Antibody Fv design against a Clostridiales HPr family protein

This site asks a binder to cover exposed hydrophobic side chains on helices while also accommodating the polar and charged groups around them, which are costly to bury without a partner. The target is an HPr family phosphocarrier protein from a Clostridiales bacterium, and the binder is an antibody Fv. Every structure and effect on binding described here comes from a prediction model, so each is a presumably reasonable guess and none is a measurement.

Target sequence: MTTIKPHTRAHIRLSNQTEVISFIQDLCKQEDSFAIENSTGNHRVNAKSVIGVMYTMMDFPEELYLVNDTNDGFIPSFVDAYRIP

Starting design: VH: EVQLVESGGGLVQPGGSLRLSCAASGFTLSYDDVSWVRQAPGKGLEWVSVIWSSGSTNYADSVKGRFTISRHNSKNTLYLQMNSLRAEDTAVYYCAREALGLDVWGQGTTVTVSS VL: DIVMTQSPSFLSASVGDRVTITCRASQGVNSYLLAWYQQKPGKAPKLLIYAASYLYSGVPSRFSGSGSGTEFTLTISSLQPEDFATYYCQQASSGYPITFGQGTKLEIK

Predicted complex (target, then binder):
């Protein structure tokens, strides 16, 4: 599926690779499934995947959008520390 | 409770084709990034292919043009179509979910390519 | 492709020994995308270490990983009978195929 569907997204920045690991560790405490999308939604990886997130950061550095795939609209509060406009 | 189960292995002649299946339970396959990894008898692990949550794919050079990874979301099943099989493709084939690393593995299905 | 070469390929050690396995890359790799796996005979691999040095959930603290660039190590501080297995490193640096080391078979003696 290459088209973006309507859903709630959190625009985030992960400033370095240590932050990526910390972010993923905190996401892994959640039972829900999460994705990281680029701005258009045509690139999408498992947000708990270290490889997937780091590849997305390299290819789309300001375009990290967090999506909850199992409970649309729920974004864990720890994510607020990473949010950008 | 999260589980991956491979099937479809068997004996096939060189030049033949075979399709492997990987059935997921306890999670939704299309939300995850999933790889095929193979292991020839008495040898090490070799990454074969990945399908990302978006449906994008990557392949090892040794299988490009011969193998195709795909998934059927309503069946919660991953596939590996293997064409133009060679003796060196003989291996146990695992599917594995990518997270902090490959953290969920199936038990494997055996492919033997032999005359 | 980035070739990962493990040393030694085969190791025999006694319970209680400190064991070190080395993984060398043919060029620099991203240490945050370096993982270690344990595989027992007839079983699928299990994730031990991710991002070069982080223990996966449920892995005993006797396992540790370190390294950067082209050289990485897996250390077992006090070998136990259940640690008999083959160990693999894996790299996933962007722009290259994912590759594993050839494996290190550890026998407990």
């Amino acid at each position: 599926m290459t088209t973006i569907k309507p859903h709630t997204r959190a625009h985030i920045r992960l400033s370095n690779q240590t932050e990526v690991i910390s972010f993923i560790q905190d996401l892994c405490k959640q039972e829900d499934s999460f994705a990281i999308e680029n701005s258009t939604g045509n690139h999408r990886v498992n947000a708990k995947s270290v490889i997937g997130v780091m590849y997305t950061m390299m290819d789309f550095p300001e375009e990290l959008y967090l999506v909850n795939d199992t409970n649309d609209g729920f974004i864990p509060s720890f994510v607020d520390a990473y949010r950008i406009p | 409770e999260v589980q991956l189960v491979e099937s479809g292995g068997g004996l096939v002649q060189p030049g033949g084709s075979l399709r492997l299946s990987c059935a997921a339970s306890g999670f939704t396959l299309s939300y995850d990034d999933v790889s095929w990894v193979r292991q020839a008898p008495g040898k090490g692990l070799e990454w074969v292919s990945v399908i990302w949550s978006s449906g994008s794919t990557n392949y090892a050079d040794s299988v490009k043009g011969r193998f195709t990874i795909s998934r059927h979301n309503s069946k919660n099943t991953l596939y590996l179509q293997m064409n133009s099989l060679r003796a060196e493709d003989t291996a146990v084939y695992y599917c594995a979910r990518e997270a902090l690393g490959l953290d969920v593995w199936g038990q494997g299905t055996t492919v033997t390519v032999s005359s | 492709d980035i070739v990962m070469t493990q040393s030694p390929s085969f190791l025999s050690a006694s319970v209680g020994d400190r064991v070190t396995i080395t993984c060398r890359a043919s060029q620099g790799v991203n240490s945050y995308l370096l993982a270690w796996y344990q595989q027992k005979p007839g079983k699928a691999p299990k994730l031990l270490i991710y991002a070069a040095s982080y223990l996966y959930s449920g892995v005993p603290s006797r396992f540790s990983g370190s390294g950067s660039g082209t050289e990485f190590t897996l250390t077992i501080s006090s070998l136990q009978p259940e640690d008999f297995a083959t160990y693999y490193c894996q790299q996933a640096s962007s722009g290259y195929p994912i590759t594993f080391g050839q494996g290190t078979k550890l026998e407990i003696k």

Numbering runs sequentially along each chain. The target's helices present Ile21, Ile24, Val50, Ile51, Met54 and Tyr55, with Gln17, Gln25, Asn46, Lys48 and Asp59 among their polar neighbours. Each variant is built on the current lead, initially the starting design, and compared with it.

Variant 1. Heavy-chain D33S is combined with light-chain A92R. Asp33, in CDR-H1, only grazes target Asn46 and Ser49, while Ala92, in CDR-L3, rests against target Ile51. Predicted binding is greatly reduced, and the model cannot place the antibody reliably. A long, charged arginine may fit poorly against isoleucine, but the loss of the aspartate could also be responsible.

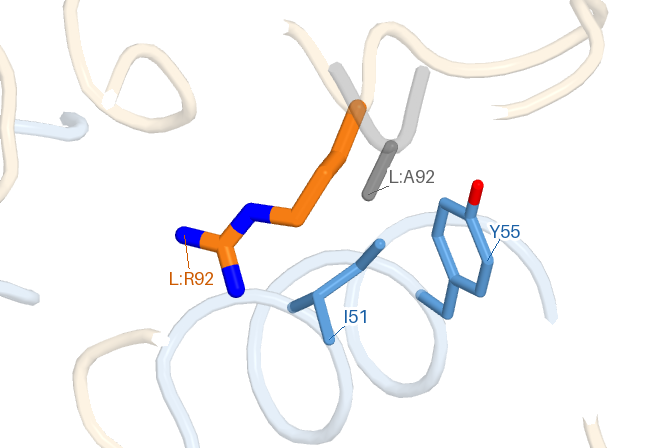
Light-chain A92R near target Ile51 and Tyr55, with the old side chain in gray, the new one in orange and target residues in blue. In every panel, a dashed line is a polar contact in that particular model; the text goes by what most predictions agree on, which may be fewer bonds.

Variant 2. Heavy-chain L100F accompanies light-chain A92L. Leu100, in CDR-H3, lies against target Ile24 and Cys28, and Ala92 against Ile51. The pair comes out far behind in the prediction, with no dependable docking geometry. Both replacements are hydrophobic but larger, so crowding at either position is a plausible cause.

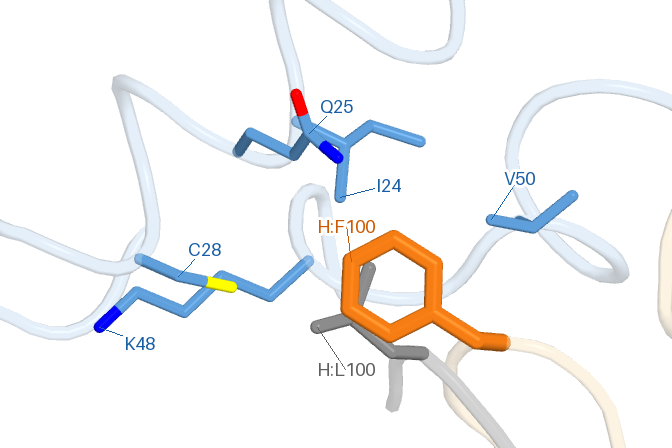
Heavy-chain L100F with target Ile24, Gln25, Cys28, Lys48 and Val50.

Variant 3. Heavy-chain Y31T and light-chain Y32N each replace a tyrosine. Heavy-chain Tyr31 covers target Ser33, Asp69 and Thr70; light-chain Tyr32 contacts target Gln17, Thr18, Ile21 and Met54 and hydrogen-bonds to Thr18. Predicted binding is essentially unchanged, and the lead stays. Thr31 makes only glancing contact, while Asn32 retains much of the packing and bonds to the Gln17 backbone. Neither ring seems indispensable, although opposing effects could cancel.

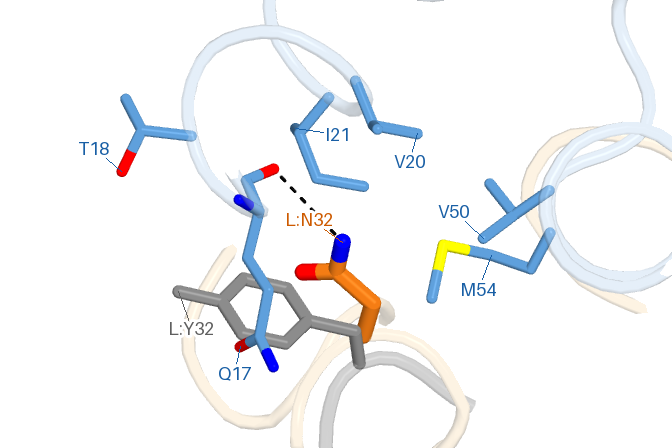
Light-chain Y32N among target Gln17, Thr18, Ile21 and Met54.

Variant 4. The heavy chain receives D33S/L100M, changing the aspartate near target Asn46 and Ser49 and the leucine against Ile24 and Cys28. Predicted affinity is much lower, and no reliable complex emerges. Flexible methionine may fill the space less well than branched leucine, but D33S is shared with variant 1 and is equally suspect.

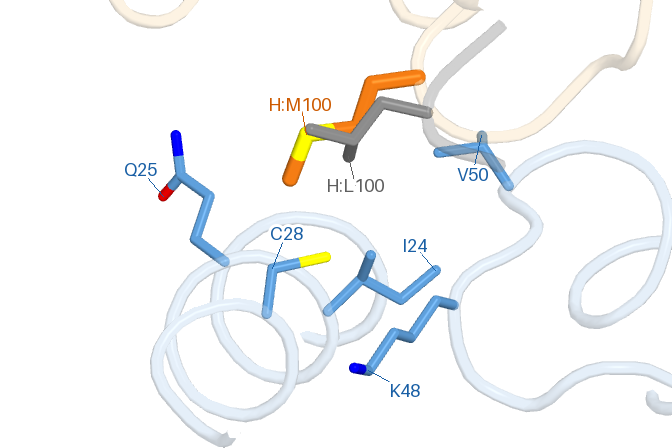
Heavy-chain L100M beside target Ile24, Cys28 and Val50.

Variant 5. Heavy-chain E98K reverses the charge of a CDR-H3 residue that leans on target Ile51. This is expected to hurt badly, leaving the binding mode uncertain. A nonpolar contact does not explain such sensitivity to charge; the glutamate may help organize the loop or balance nearby charges.

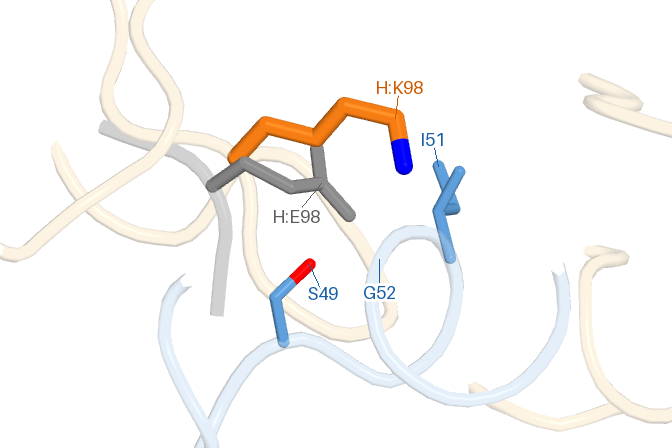
Heavy-chain E98K, laid onto the earlier design's pose, with target Ser49, Ile51 and Gly52.

Variant 6. Heavy-chain S30P alters a CDR-H1 residue with no persistent target contact. The variant scores level with the current lead and is not kept. Proline also stays clear of the target, and heavy-chain Tyr31 loses its contact with Thr70. The loop apparently tolerates a more rigid backbone here.

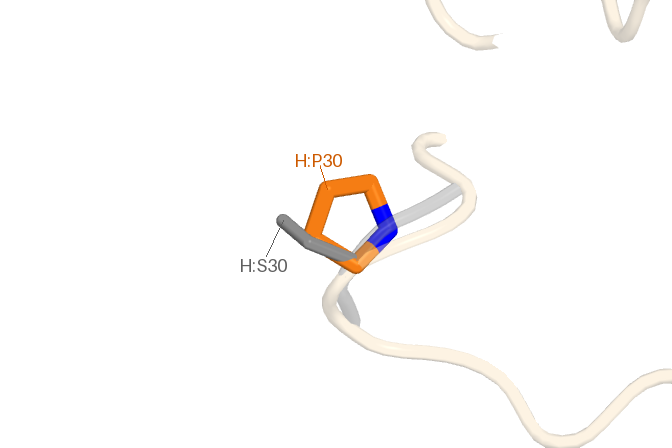
Heavy-chain S30P, with no target residue close enough to be drawn.

Variant 7. Heavy-chain D32N is paired with light-chain S94R. Asp32 hydrogen-bonds to target Asn46, and Ser94, in CDR-L3, just brushes target Tyr55. Predicted binding is improved, and both substitutions enter the lead. Asn32 keeps the hydrogen bond, while Arg94 lies along target Tyr55 and Met58 and forms a salt bridge with Asp59. Heavy-chain Trp52 also gains contact with Ile51. Arginine suits a place where a nonpolar surface ends in an acid, making it the likelier contributor, though it is not tested alone.

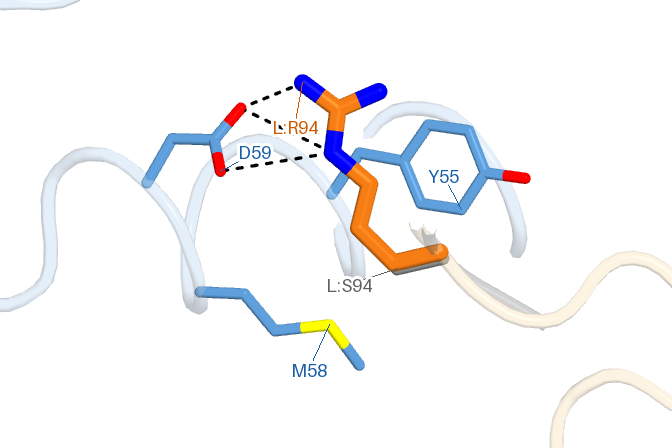
Light-chain S94R with target Tyr55, Met58 and Asp59.

Variant 8. Light-chain Y50L replaces a framework tyrosine that hydrogen-bonds to target Gln25. Predicted affinity is about the same, so the tyrosine stays. Leu50 instead meets target Ile21, and heavy-chain Leu100 gains contact with Ile21 and Gln25, while heavy-chain Asn32 and Asp33 lose their bonds to Asn46. Added packing may offset the lost polar contacts.

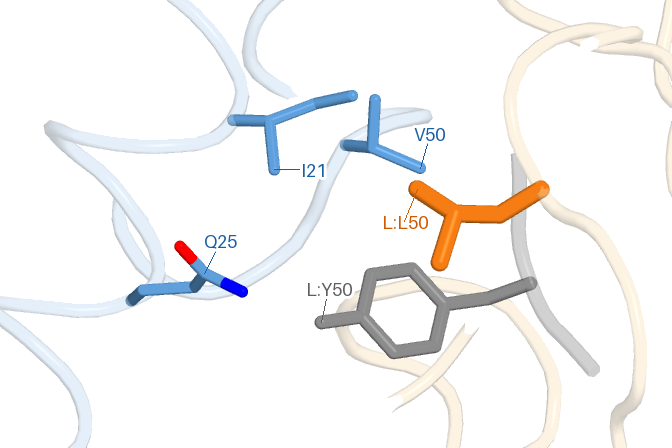
Light-chain Y50L near target Ile21, Gln25 and Val50.

Variant 9. The heavy chain takes Y31V/E98N. In the current lead, Tyr31 covers target Ser33, Asp69 and Thr70 and bonds to the Asp69 backbone, while Glu98 contacts Ile51. The variant comes out behind in the prediction. Val31 loses Thr70 and the hydrogen bond, and Asn98 only skims Asn46, Ser49 and Ile51. Since threonine is tolerated at position 31 in variant 3 and lysine at 98 fares poorly, removing the glutamate may be the greater cost.

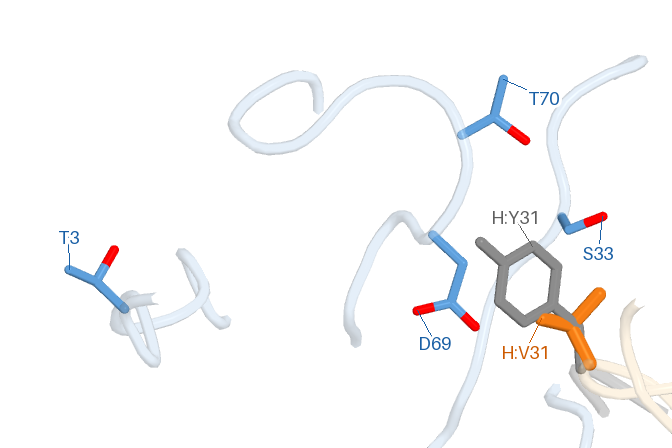
Heavy-chain Y31V with target Ser33, Asp69 and Thr70.

Variant 10. Heavy-chain A99R lengthens a CDR-H3 residue whose backbone hydrogen-bonds to the backbone of target Val50. The substitution is expected to help and is carried forward. Arg99 preserves that bond and lies against target Lys48, despite their like charges. Light-chain Tyr32 gains contact with Val20 and a bond to the Gln17 backbone, and light-chain Tyr50 reaches Ile21, while the heavy-chain bonds to Asn46 disappear. Packing along the two long side chains, or a small shift across the interface, may outweigh the repulsion.

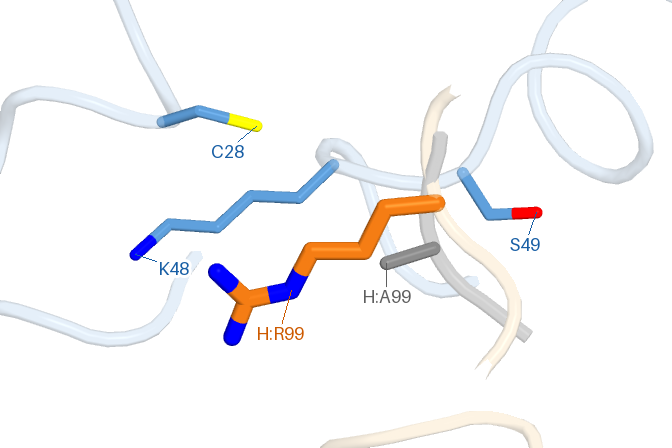
Heavy-chain A99R beside target Cys28, Lys48 and Ser49.

Variant 11. Light-chain A92G/S93Y changes adjacent CDR-L3 residues. Ala92 contacts target Ile51, and both residues hydrogen-bond to Tyr55 through their backbones. Predicted affinity is lower. Both bonds vanish, the new residues hardly reach the target, and the light-chain contacts gained in variant 10 are lost. Glycine removes a methyl group and loosens the backbone, which may unsettle the loop, but the tyrosine's share is unknown.

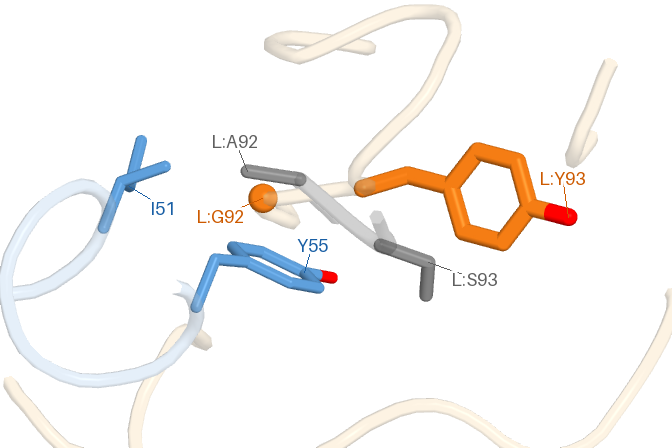
Light-chain A92G/S93Y near target Ile51 and Tyr55.

Variant 12. Light-chain Y50G/Y54L replaces Tyr50, which contacts target Ile21 and bonds to Gln25, and Tyr54 of CDR-L2, which lies over Gln17 and Ile21. The variant scores below the current lead. Gly50 makes no lasting contact, Leu54 touches Ile21 and Gln25, and heavy-chain Arg99 picks up Cys28. Leucine is tolerated at position 50, so having no side chain there may leave this helix poorly covered, though Y54L could contribute too.

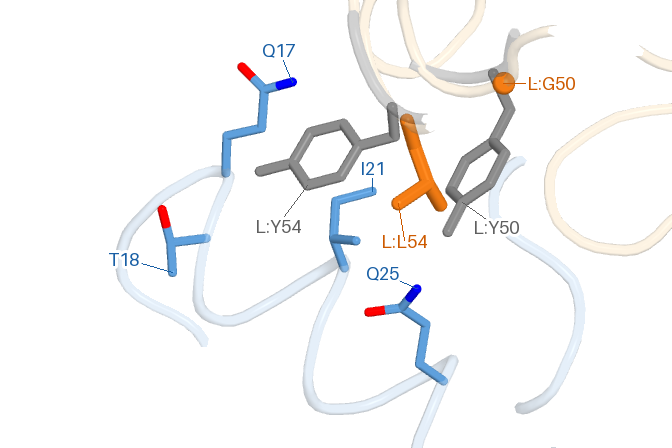
Light-chain Y50G/Y54L with target Gln17, Thr18, Ile21 and Gln25.

Variant 13. Heavy-chain D33V comes with light-chain Y32S. Asp33 now hydrogen-bonds to target Ser49, and Tyr32 contacts Asn16, Gln17, Val20 and Met54 and bonds to the Gln17 backbone. Predicted binding drops sharply, and the model settles on no trustworthy arrangement. Valine's side chain cannot accept a hydrogen bond, and serine may be too short to cover what tyrosine or asparagine can. Either could account for the result.

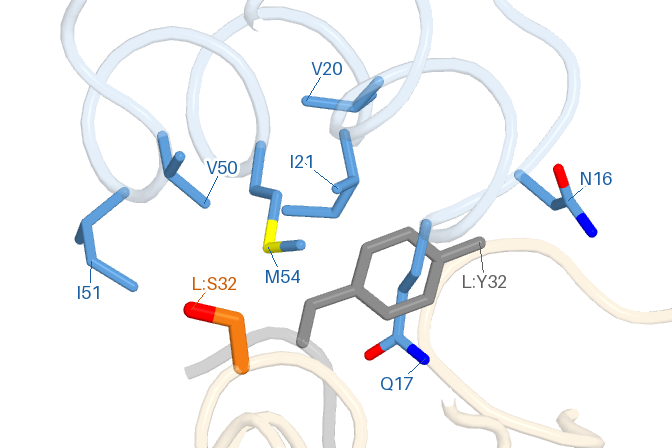
Light-chain Y32S among target Asn16, Gln17, Val20 and Met54.

Variant 14. Heavy-chain R99I is joined by light-chain Y32W. Arg99 lies against target Lys48 and keeps the backbone bond to Val50, while Tyr32 spans Asn16, Gln17, Val20 and Met54. The prediction puts this pair far behind. Ile99 retains both contacts without the charge conflict, and Trp32 bonds to Gln17 and extends to Met57. Elsewhere, light-chain Leu33 loses Val50, light-chain Ala51 loses a backbone bond to Gln17, and heavy-chain Tyr31 loses Thr70. The bulky indole may displace its neighbours, but the contacts do not clearly explain so large a drop.

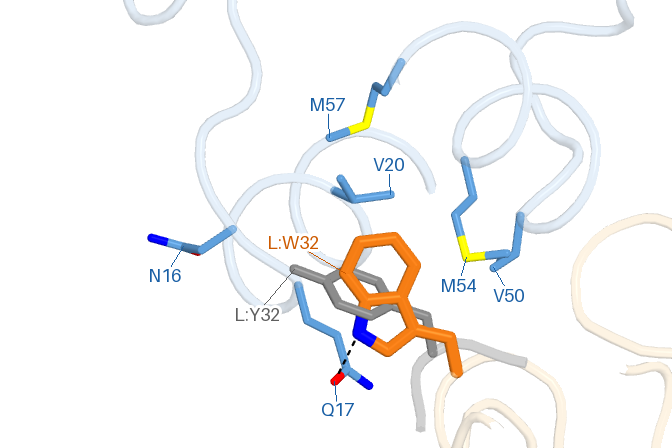
Light-chain Y32W with target Gln17, Val20, Met54 and Met57.

Variant 15. Heavy-chain S30R is combined with light-chain S93Y. Ser30 has no regular target partner, and the Ser93 backbone bonds to target Tyr55. This variant comes out ahead in the prediction and becomes the current lead. Arg30 still makes no consistent contact, and Tyr93 only grazes Tyr55. Hydrogen bonds appear elsewhere, from heavy-chain Asp33 to target Asn46 and from light-chain Asn30 and Tyr32 to Gln17 and Thr18, while the light-chain contacts from variant 10 recede. The benefit is probably indirect and cannot be assigned to either substitution. S93Y also occurs in variant 11, so it is evidently compatible with a gain in some settings only.

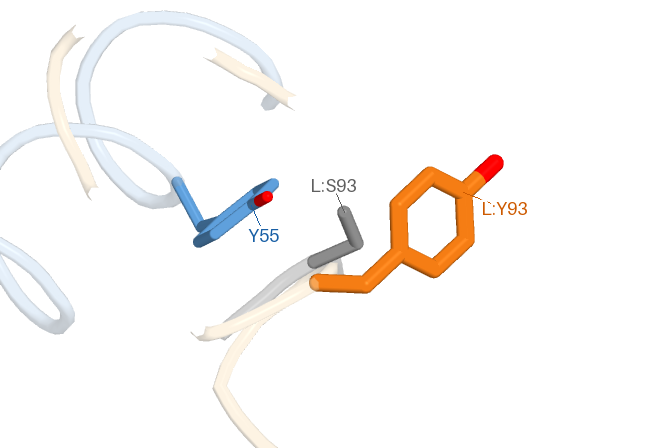
Light-chain S93Y beside target Tyr55.

Variant 16. Light-chain Y93E/I98K puts charges at CDR-L3 positions that lightly touch target Tyr55 and Ile51, respectively. Predicted affinity is far lower. The new side chains remain marginal contacts, and the hydrogen bonds gained in variant 15 are lost. Lysine near Ile51 may be partly buried without a partner, or either charge may disturb the loop.

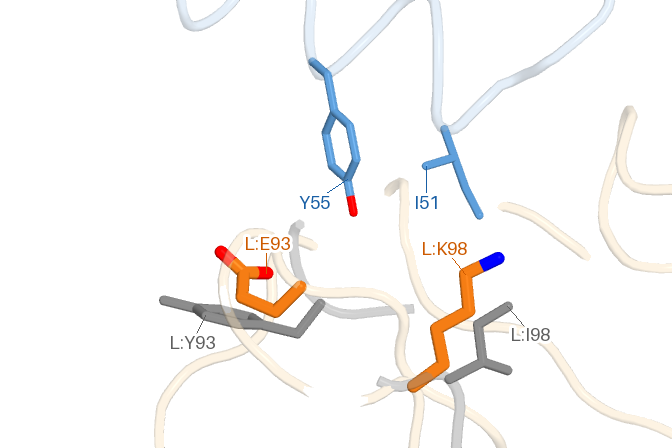
Light-chain Y93E/I98K near target Ile51 and Tyr55.

Variant 17. Heavy-chain Y31K replaces the ring that covers target Ser33, Asp69 and Thr70. The variant scores far below the current lead. Lys31 still touches Ser33 and Asp69 but forms no salt bridge and loses Thr70. That lost contact is a poor explanation, since variants 3 and 6 shed it without penalty. A positive charge next to heavy-chain Arg30 may be unfavorable.

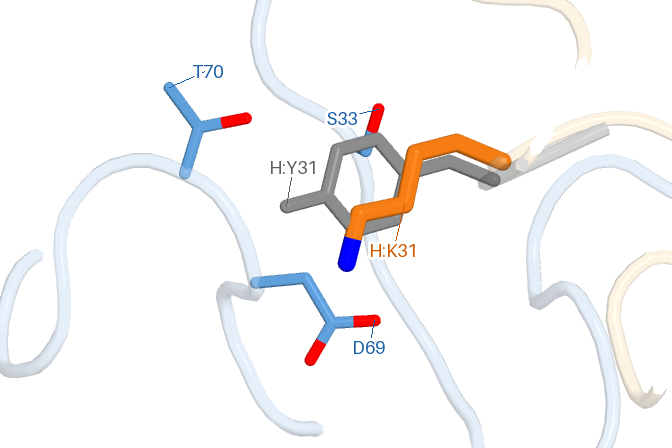
Heavy-chain Y31K with target Ser33, Asp69 and Thr70.

Variant 18. Heavy-chain D33E is paired with light-chain Y93D. Asp33 hydrogen-bonds to target Asn46 and Ser49, while Tyr93 sits loosely by Tyr55. Predicted binding is reduced. Glu33 bonds only to the Asn46 backbone. Asp93 restores a backbone bond to Tyr55 and heavy-chain Asn32 regains Asn46, but the light-chain bonds to Gln17 and Thr18 are lost. Glutamate may be too long for the geometry that aspartate satisfies, although the acid at position 93 could also be costly.

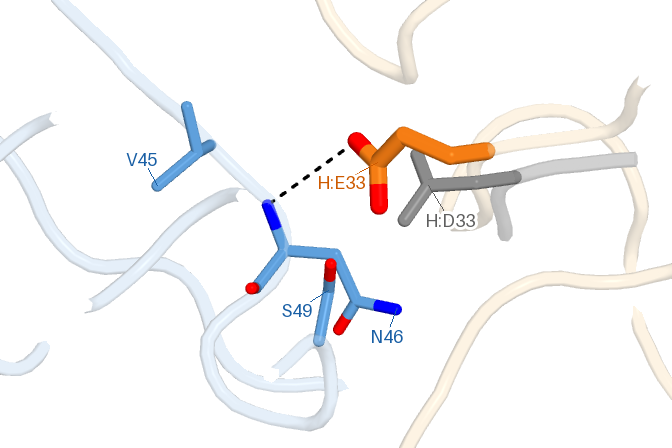
Heavy-chain D33E with target Val45, Asn46 and Ser49.

The best design overall is variant 15, which carries heavy-chain S30R/D32N/A99R and light-chain S93Y/S94R. Its predicted binding is far better than that of the starting design, and its interface is modelled with confidence.

Final design: VH: EVQLVESGGGLVQPGGSLRLSCAASGFTLRYNDVSWVRQAPGKGLEWVSVIWSSGSTNYADSVKGRFTISRHNSKNTLYLQMNSLRAEDTAVYYCARERLGLDVWGQGTTVTVSS VL: DIVMTQSPSFLSASVGDRVTITCRASQGVNSYLLAWYQQKPGKAPKLLIYAASYLYSGVPSRFSGSGSGTEFTLTISSLQPEDFATYYCQQAYRGYPITFGQGTKLEIK

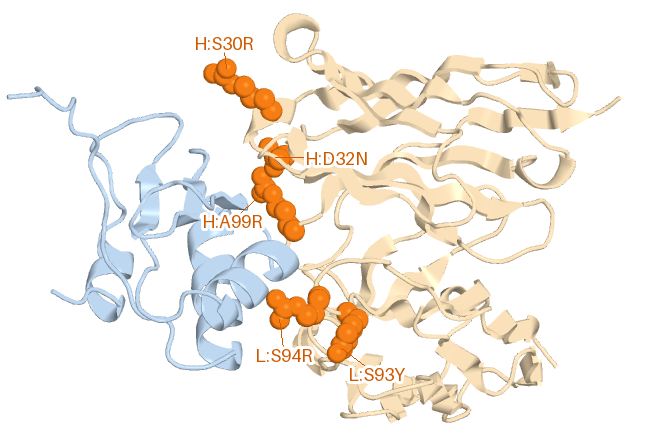
The final complex, with the target in pale blue, the binder in pale orange and side chains that differ from the start as orange spheres.

For this target, the predictions favor a closely fitted hydrophobic center. Target Val50, Ile51 and Ile24 are covered by light-chain Leu33 and Ala92 and heavy-chain Trp52, Glu98 and Leu100. Variants that alter Ala92, Glu98 or Leu100 all fall behind, though only E98K is tested alone. Over Ile21 and Met54, light-chain positions 32 and 50 appear to need moderate reach: tyrosine serves at both, with asparagine tolerated at 32 and leucine at 50.

At the rim, the predictions favor long side chains at light-chain 94, where arginine crosses Tyr55 to pair with Asp59, and heavy-chain 99, where arginine lies along Lys48 and the backbone bonds to Val50. They also favor keeping the short acid of heavy-chain Asp33 facing Asn46 and Ser49. Lysine at heavy-chain 31 or 98 is the clearest thing to avoid. On the weaker evidence of paired substitutions, so are extra bulk at light-chain 92 or heavy-chain 100, glycine at light-chain 50 or 92, serine or tryptophan at light-chain 32, acids at light-chain 93 and lysine at light-chain 98.